Side-chain edits in a minibinder against a response regulator receiver domain

The target is a response regulator receiver domain-containing protein from Burkholderiaceae.

Target sequence: MAQTKQILLVDDQADAIDALAMLLELDGHGVRTAYSGADALAVVETFIPDVALIDVSMPDMSGMHLVQLLRSNPALANTRLIALTGYAGDADKKKAAEAGFDAHVTKPVSMDQLTRLVAEAGGDRPAT

Starting binder sequence: PSPRERRRARLIEEIREDLQSLTTAFMILRGLAPNATPAQREERERVRRELRIRTARNRRRLA

All structures and binding effects described here, however plausible, are computed rather than measured.

The first design makes the edit R52Y in the starting binder, which serves as the template until a better design replaces it. R52, in the binder's second helix, lies against target D15. Predicted binding deteriorates after the edit. The variant cannot be placed on the target with confidence, so no new contacts can be read, but losing a positive charge beside an aspartate is a plausible cause. R52 stays.

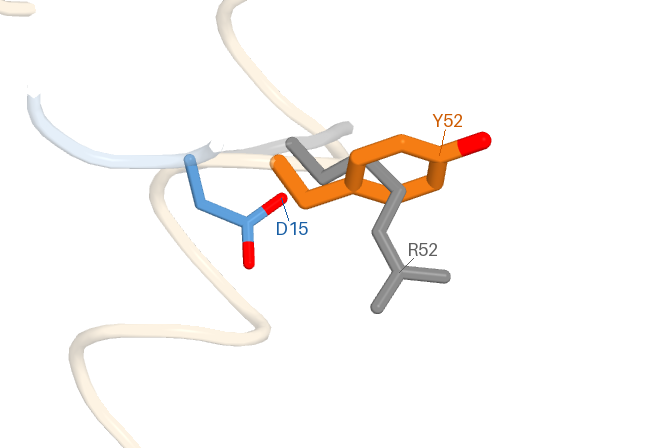
R52Y beside target D15, with the old side chain in gray, the new one in orange and the target in blue. Only one of the repeated predictions is pictured each time, with dashes for its possible hydrogen bonds; the discussion ignores those that don't recur across predictions.

The next design carries T23I in the first helix, where the threonine only grazes target A16, A19 and L23. In silico, the edit should raise affinity greatly. The isoleucine settles against target A19, L20 and L23, probably filling a hydrophobic patch that the smaller, polar threonine leaves poorly covered. This design becomes the template.

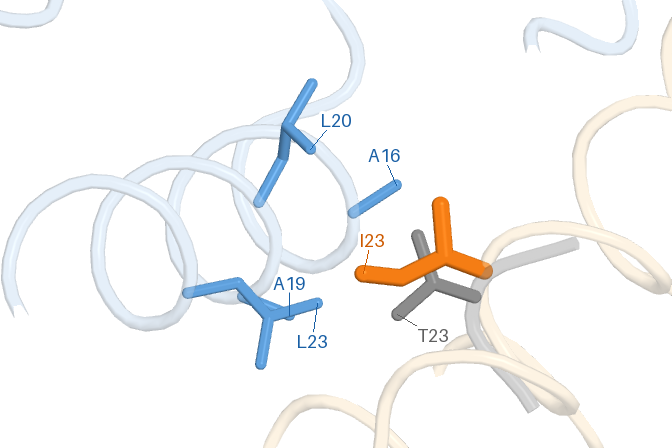
T23I among target A16, A19, L20 and L23.

I15M+I23Y changes two isoleucines of the first helix: I15 rests on target M22 and L26, and I23 on target A19, L20 and L23. The pair is predicted to disfavor binding. M15 only skims its partners, while Y23 hydrogen-bonds to the backbone of target V109 but gives up A19. Neighboring contacts also rearrange, with binder I28 leaving target P108. The bulky ring may displace the helix, though either edit could be responsible. Neither is kept.

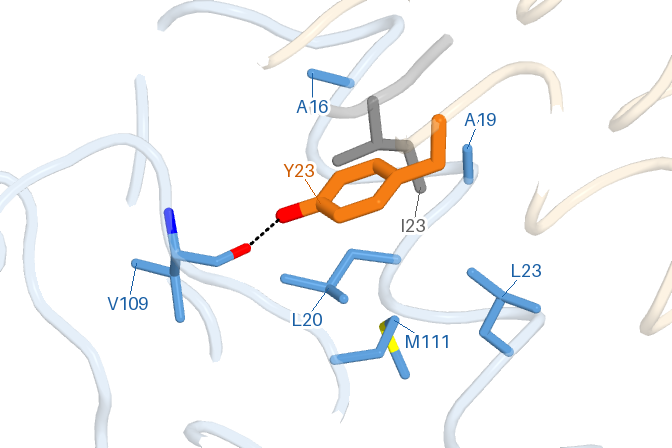
I23Y with target A16, A19, L20, L23, V109 and M111.

R30D reverses a charge near the end of the first helix. The arginine forms salt bridges with target D11, D12 and D55, touches Q13 and sits close to the positive K107. Here the prediction is that binding goes up. D30 forms a salt bridge with target K107, which suggests that relieving the repulsion from this lysine is worth more than the arginine's own bridges. R30D joins the template.

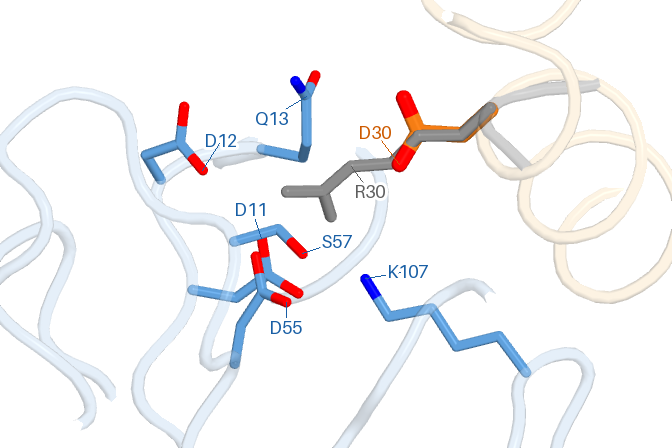
R30D with target D11, D12, Q13, D55, S57 and K107.

L19R+L62I alters one leucine in each helix. Binder L19 lies against target L23, whereas L62 only brushes target M22 and L26. In this variant, the binder's modelled hold is far weaker, and no reliable bound arrangement emerges. Forcing a charged arginine onto a hydrophobic surface is the likelier cause, although the edits are not tested apart. Both leucines stay.

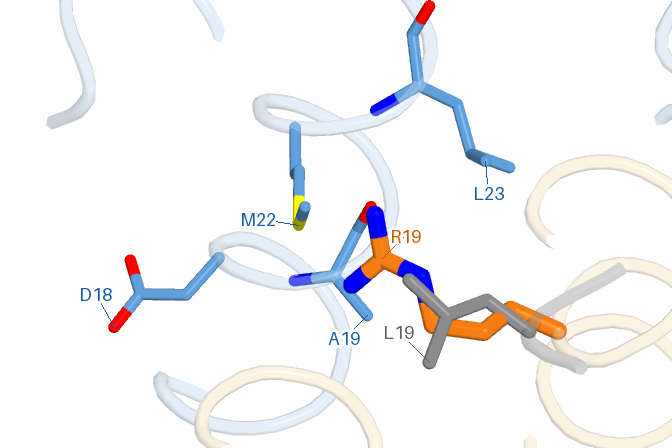
L19R with target D18, A19, M22 and L23.

R59K shortens a basic side chain in the second helix that leans on target M22 and forms a salt bridge with E25. Computed binding remains comparable. The lysine keeps the M22 contact without the bridge, so that ion pair seems to add little, as is common where water competes for the charges. The template retains R59.

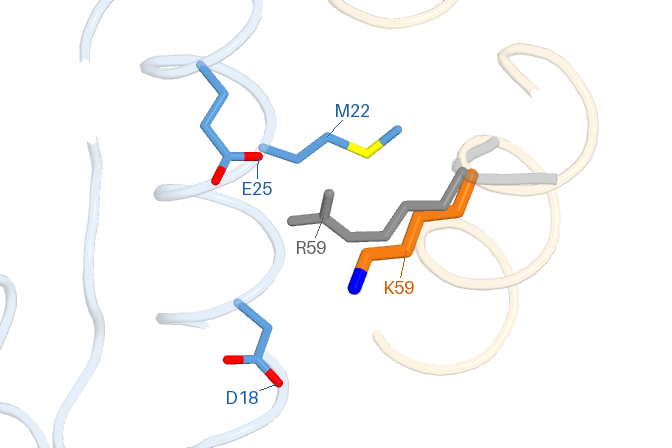
R59K near target D18, M22 and E25.

R48A trims a second-helix arginine that lies against target D15. In silico, this should leave affinity about the same. The alanine scarcely reaches D15, but binder R52 gains a salt bridge to that aspartate and may compensate. The edit is not carried forward.

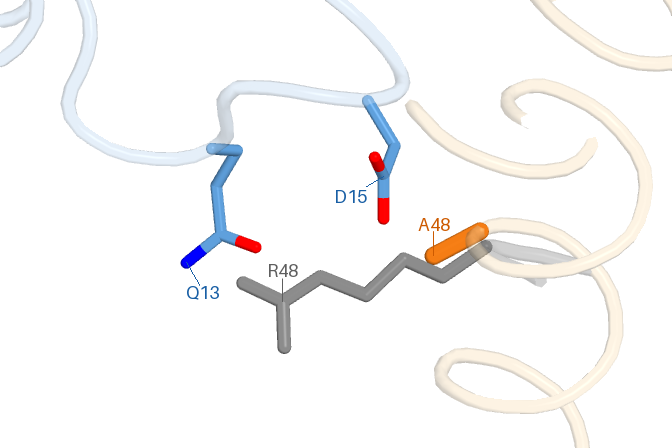
R48A beside target Q13 and D15.

I23L moves the branch point of the binder side chain that covers target A19, L20 and L23. Its predicted influence on binding is neutral. The leucine contacts target A16 and L20, binder L19 picks up target M22, and D30 loses its bridge to target K107. The patch apparently accepts either aliphatic shape at this size. I23 stays.

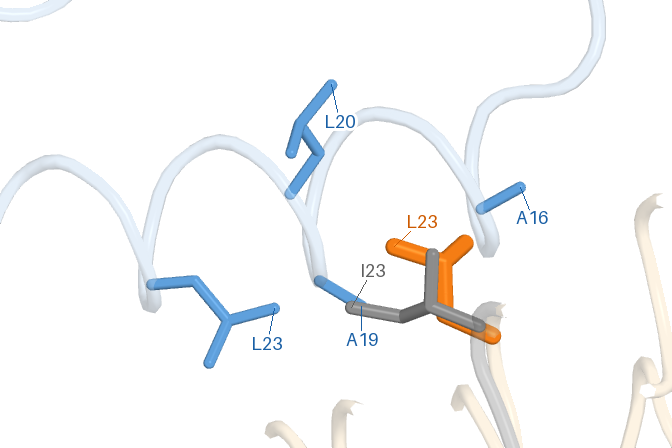
I23L among target A16, A19, L20 and L23.

G31W puts a large ring at the end of the first helix, where the glycine backbone hydrogen-bonds to target Y87. The computed call is that binding goes down. The tryptophan instead lies against target G86 and hydrogen-bonds to its backbone. These contacts apparently do not replace what glycine offers, perhaps a close approach to the target loop or backbone freedom at the helix end. G31 stays.

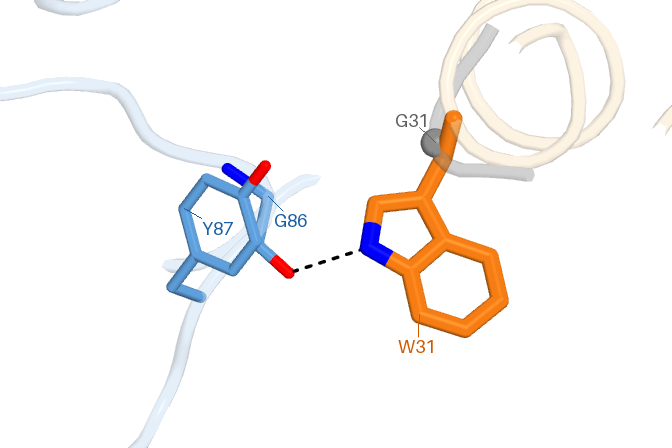
G31W beside target G86 and Y87.

M27D+N58G edits both helices. Binder M27 rests on target loop residues K107 and P108, and N58 on target M22. In this variant, the binder's hold is predicted to be stronger. Binder D27 keeps both loop contacts, while G58 hardly reaches M22. Binder L19, Q20 and L51 gain contacts with target M22, L23 and D15, respectively; I23 loses target L23, and D30 its bridge to K107. An acid near that lysine may help, as may the resettling of the helices, but neither edit can be credited alone. Both enter the template.

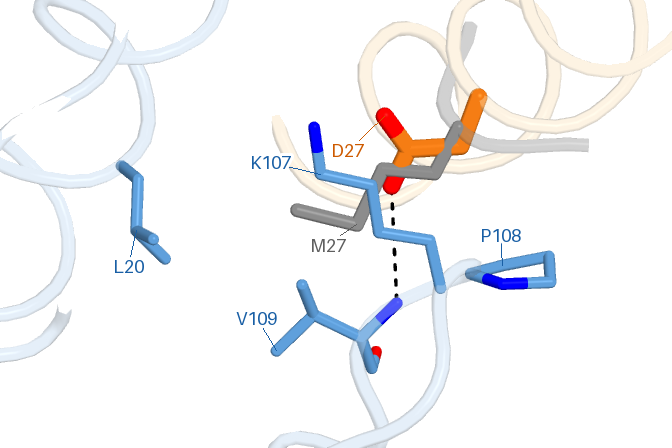
M27D with target L20, K107, P108 and V109.

L19Q places an amide where the first-helix leucine now spans target M22 and L23. Predicted binding deteriorates sharply. The glutamine touches the same two residues, so the difference probably lies in chemistry: a polar group must shed water to meet side chains that offer no good hydrogen bonds in return. This reading also fits L19R+L62I. The template keeps L19.

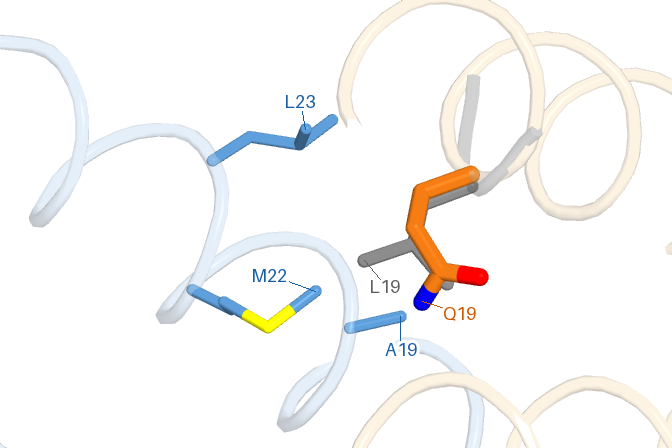
L19Q against target A19, M22 and L23.

F26L+G31A changes two first-helix positions. F26 lies over target Q13 and A16, while G31 now just brushes target Y87. In silico, the pair should lower affinity. Binder L26 retains only a faint contact with A16, and A31 has no lasting partner. Loss of the ring's broad surface is a likely cost, but replacing glycine may also matter, as G31W suggests. Neither edit is kept.

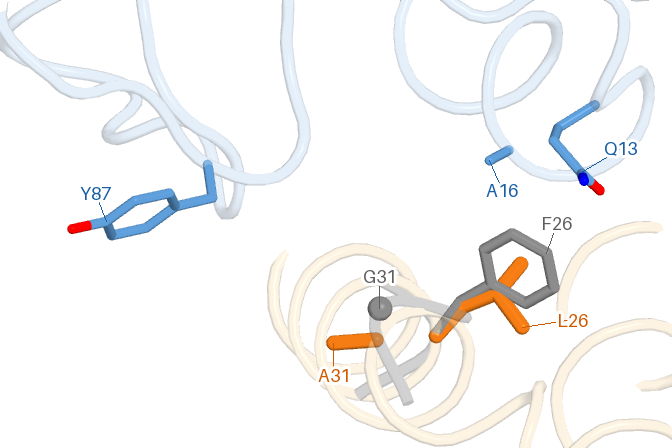
F26L+G31A with target Q13, A16 and Y87.

R48A returns on the current template, where the arginine hydrogen-bonds to target Q13 as well as touching D15. Its modelled influence on binding is again neutral. The alanine still contacts D15, and the lost hydrogen bond appears dispensable. The template is unchanged.

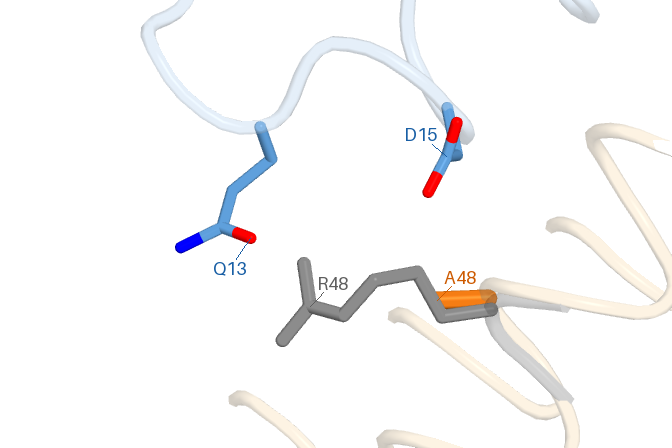
R48A on the current template, beside target Q13 and D15.

L32K+R59Y combines an edit at binder L32, which has no persistent target contact, with one at R59, which touches target M22 and pairs with E25. The forecast for binding is flat. K32 also stays clear of the target, while Y59 keeps M22 and hydrogen-bonds to E25, plausibly standing in for the arginine. Binder R48 trades its bond to target Q13 for a salt bridge with D15. The edits are not adopted.

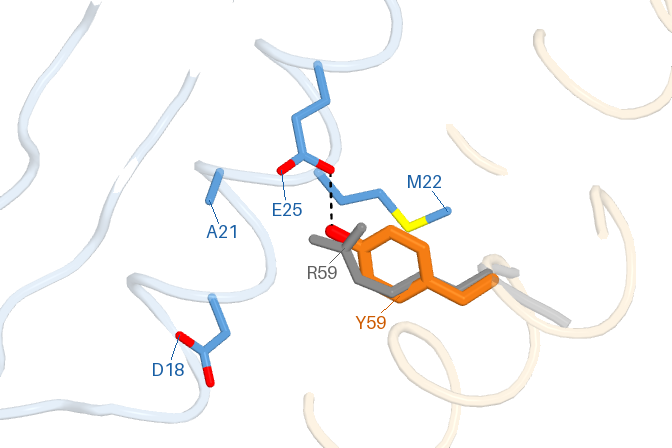
R59Y near target D18, A21, M22 and E25.

Q20S shortens a first-helix glutamine that reaches target L23 and M111. The binder's expected hold is essentially unchanged. The serine only grazes L23 and no longer meets M111, which suggests that the glutamine's contacts contribute little. Q20 stays.

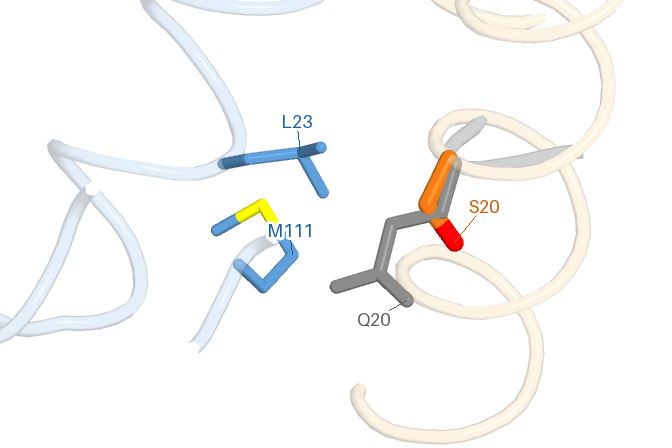
Q20S beside target L23 and M111.

R48E+T55L edits the second helix, where R48 engages target Q13 and D15, and T55 rests on target M22. Computed binding deteriorates. L55 spreads over target D18, A19 and M22, and binder D30 gains a hydrogen bond to target Q13, but E48 sets a negative charge beside D15. Since alanine is tolerated at position 48, repulsion is a likelier cause than loss of the arginine, though T55L may contribute. Neither edit is kept.

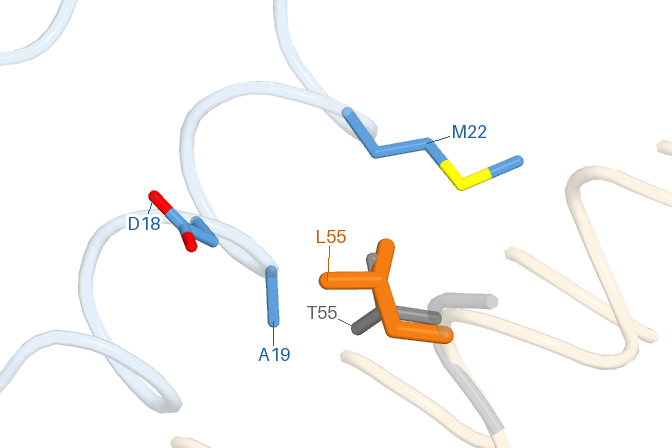
T55L with target D18, A19 and M22.

I28Y+R59F brings an aromatic ring into each helix. I28 sits on target P108, and R59 meets target M22 and E25. In silico, the pair should reduce affinity. Y28 finds no stable contact, and F59 keeps M22 but has no polar group for E25. Because R59K gives up the E25 bridge without evident cost, the lost proline contact is the more likely cause, though the edits are not separated. The template stands.

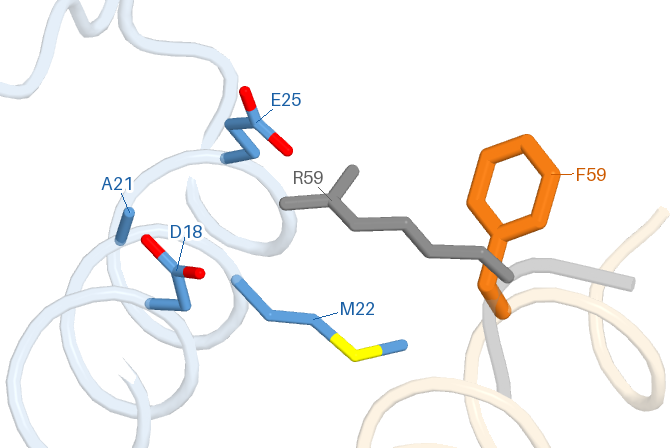
R59F near target D18, A21, M22 and E25.

The best design overall carries T23I+M27D+R30D+N58G. Its interface is modelled with confidence, and it is predicted to bind far better than the starting binder.

Final binder sequence: PSPRERRRARLIEEIREDLQSLITAFDILDGLAPNATPAQREERERVRRELRIRTARGRRRLA

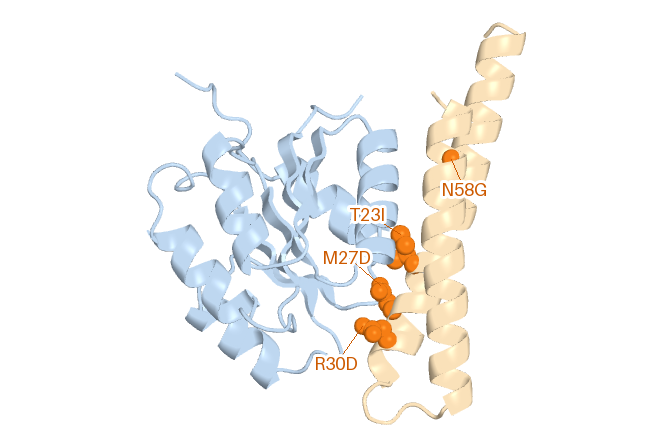
The whole final complex, with the target in pale blue, the binder in pale orange and side chains that differ from the start as orange spheres.

Above all, the predictions favor aliphatic side chains from the binder's first helix against the target's helical patch of A19, L20, M22 and L23. That means leucine at binder position 19 and isoleucine or leucine at 23, with polar residues best avoided at both. Binder I12 and I15 extend this surface over target L26 and M22. F26 over target Q13 and A16, and I28 on target P108, seem worth preserving, although the evidence comes from paired edits. Position 31 does best as glycine.

Near target K107, the predictions prefer aspartate to arginine at binder position 30, even though its salt bridge does not persist in the final design. They also favor aspartate at 27 when it comes with glycine at 58. Near target D15, they favor keeping binder R52 and probably avoiding an acid at 48. Other contacts are more forgiving: position 20 accepts serine, 48 accepts alanine, and 59 accepts lysine or, alongside L32K, tyrosine. Designs that add large rings at 23, 28 or 31 all fare worse, even when the ring makes a new hydrogen bond.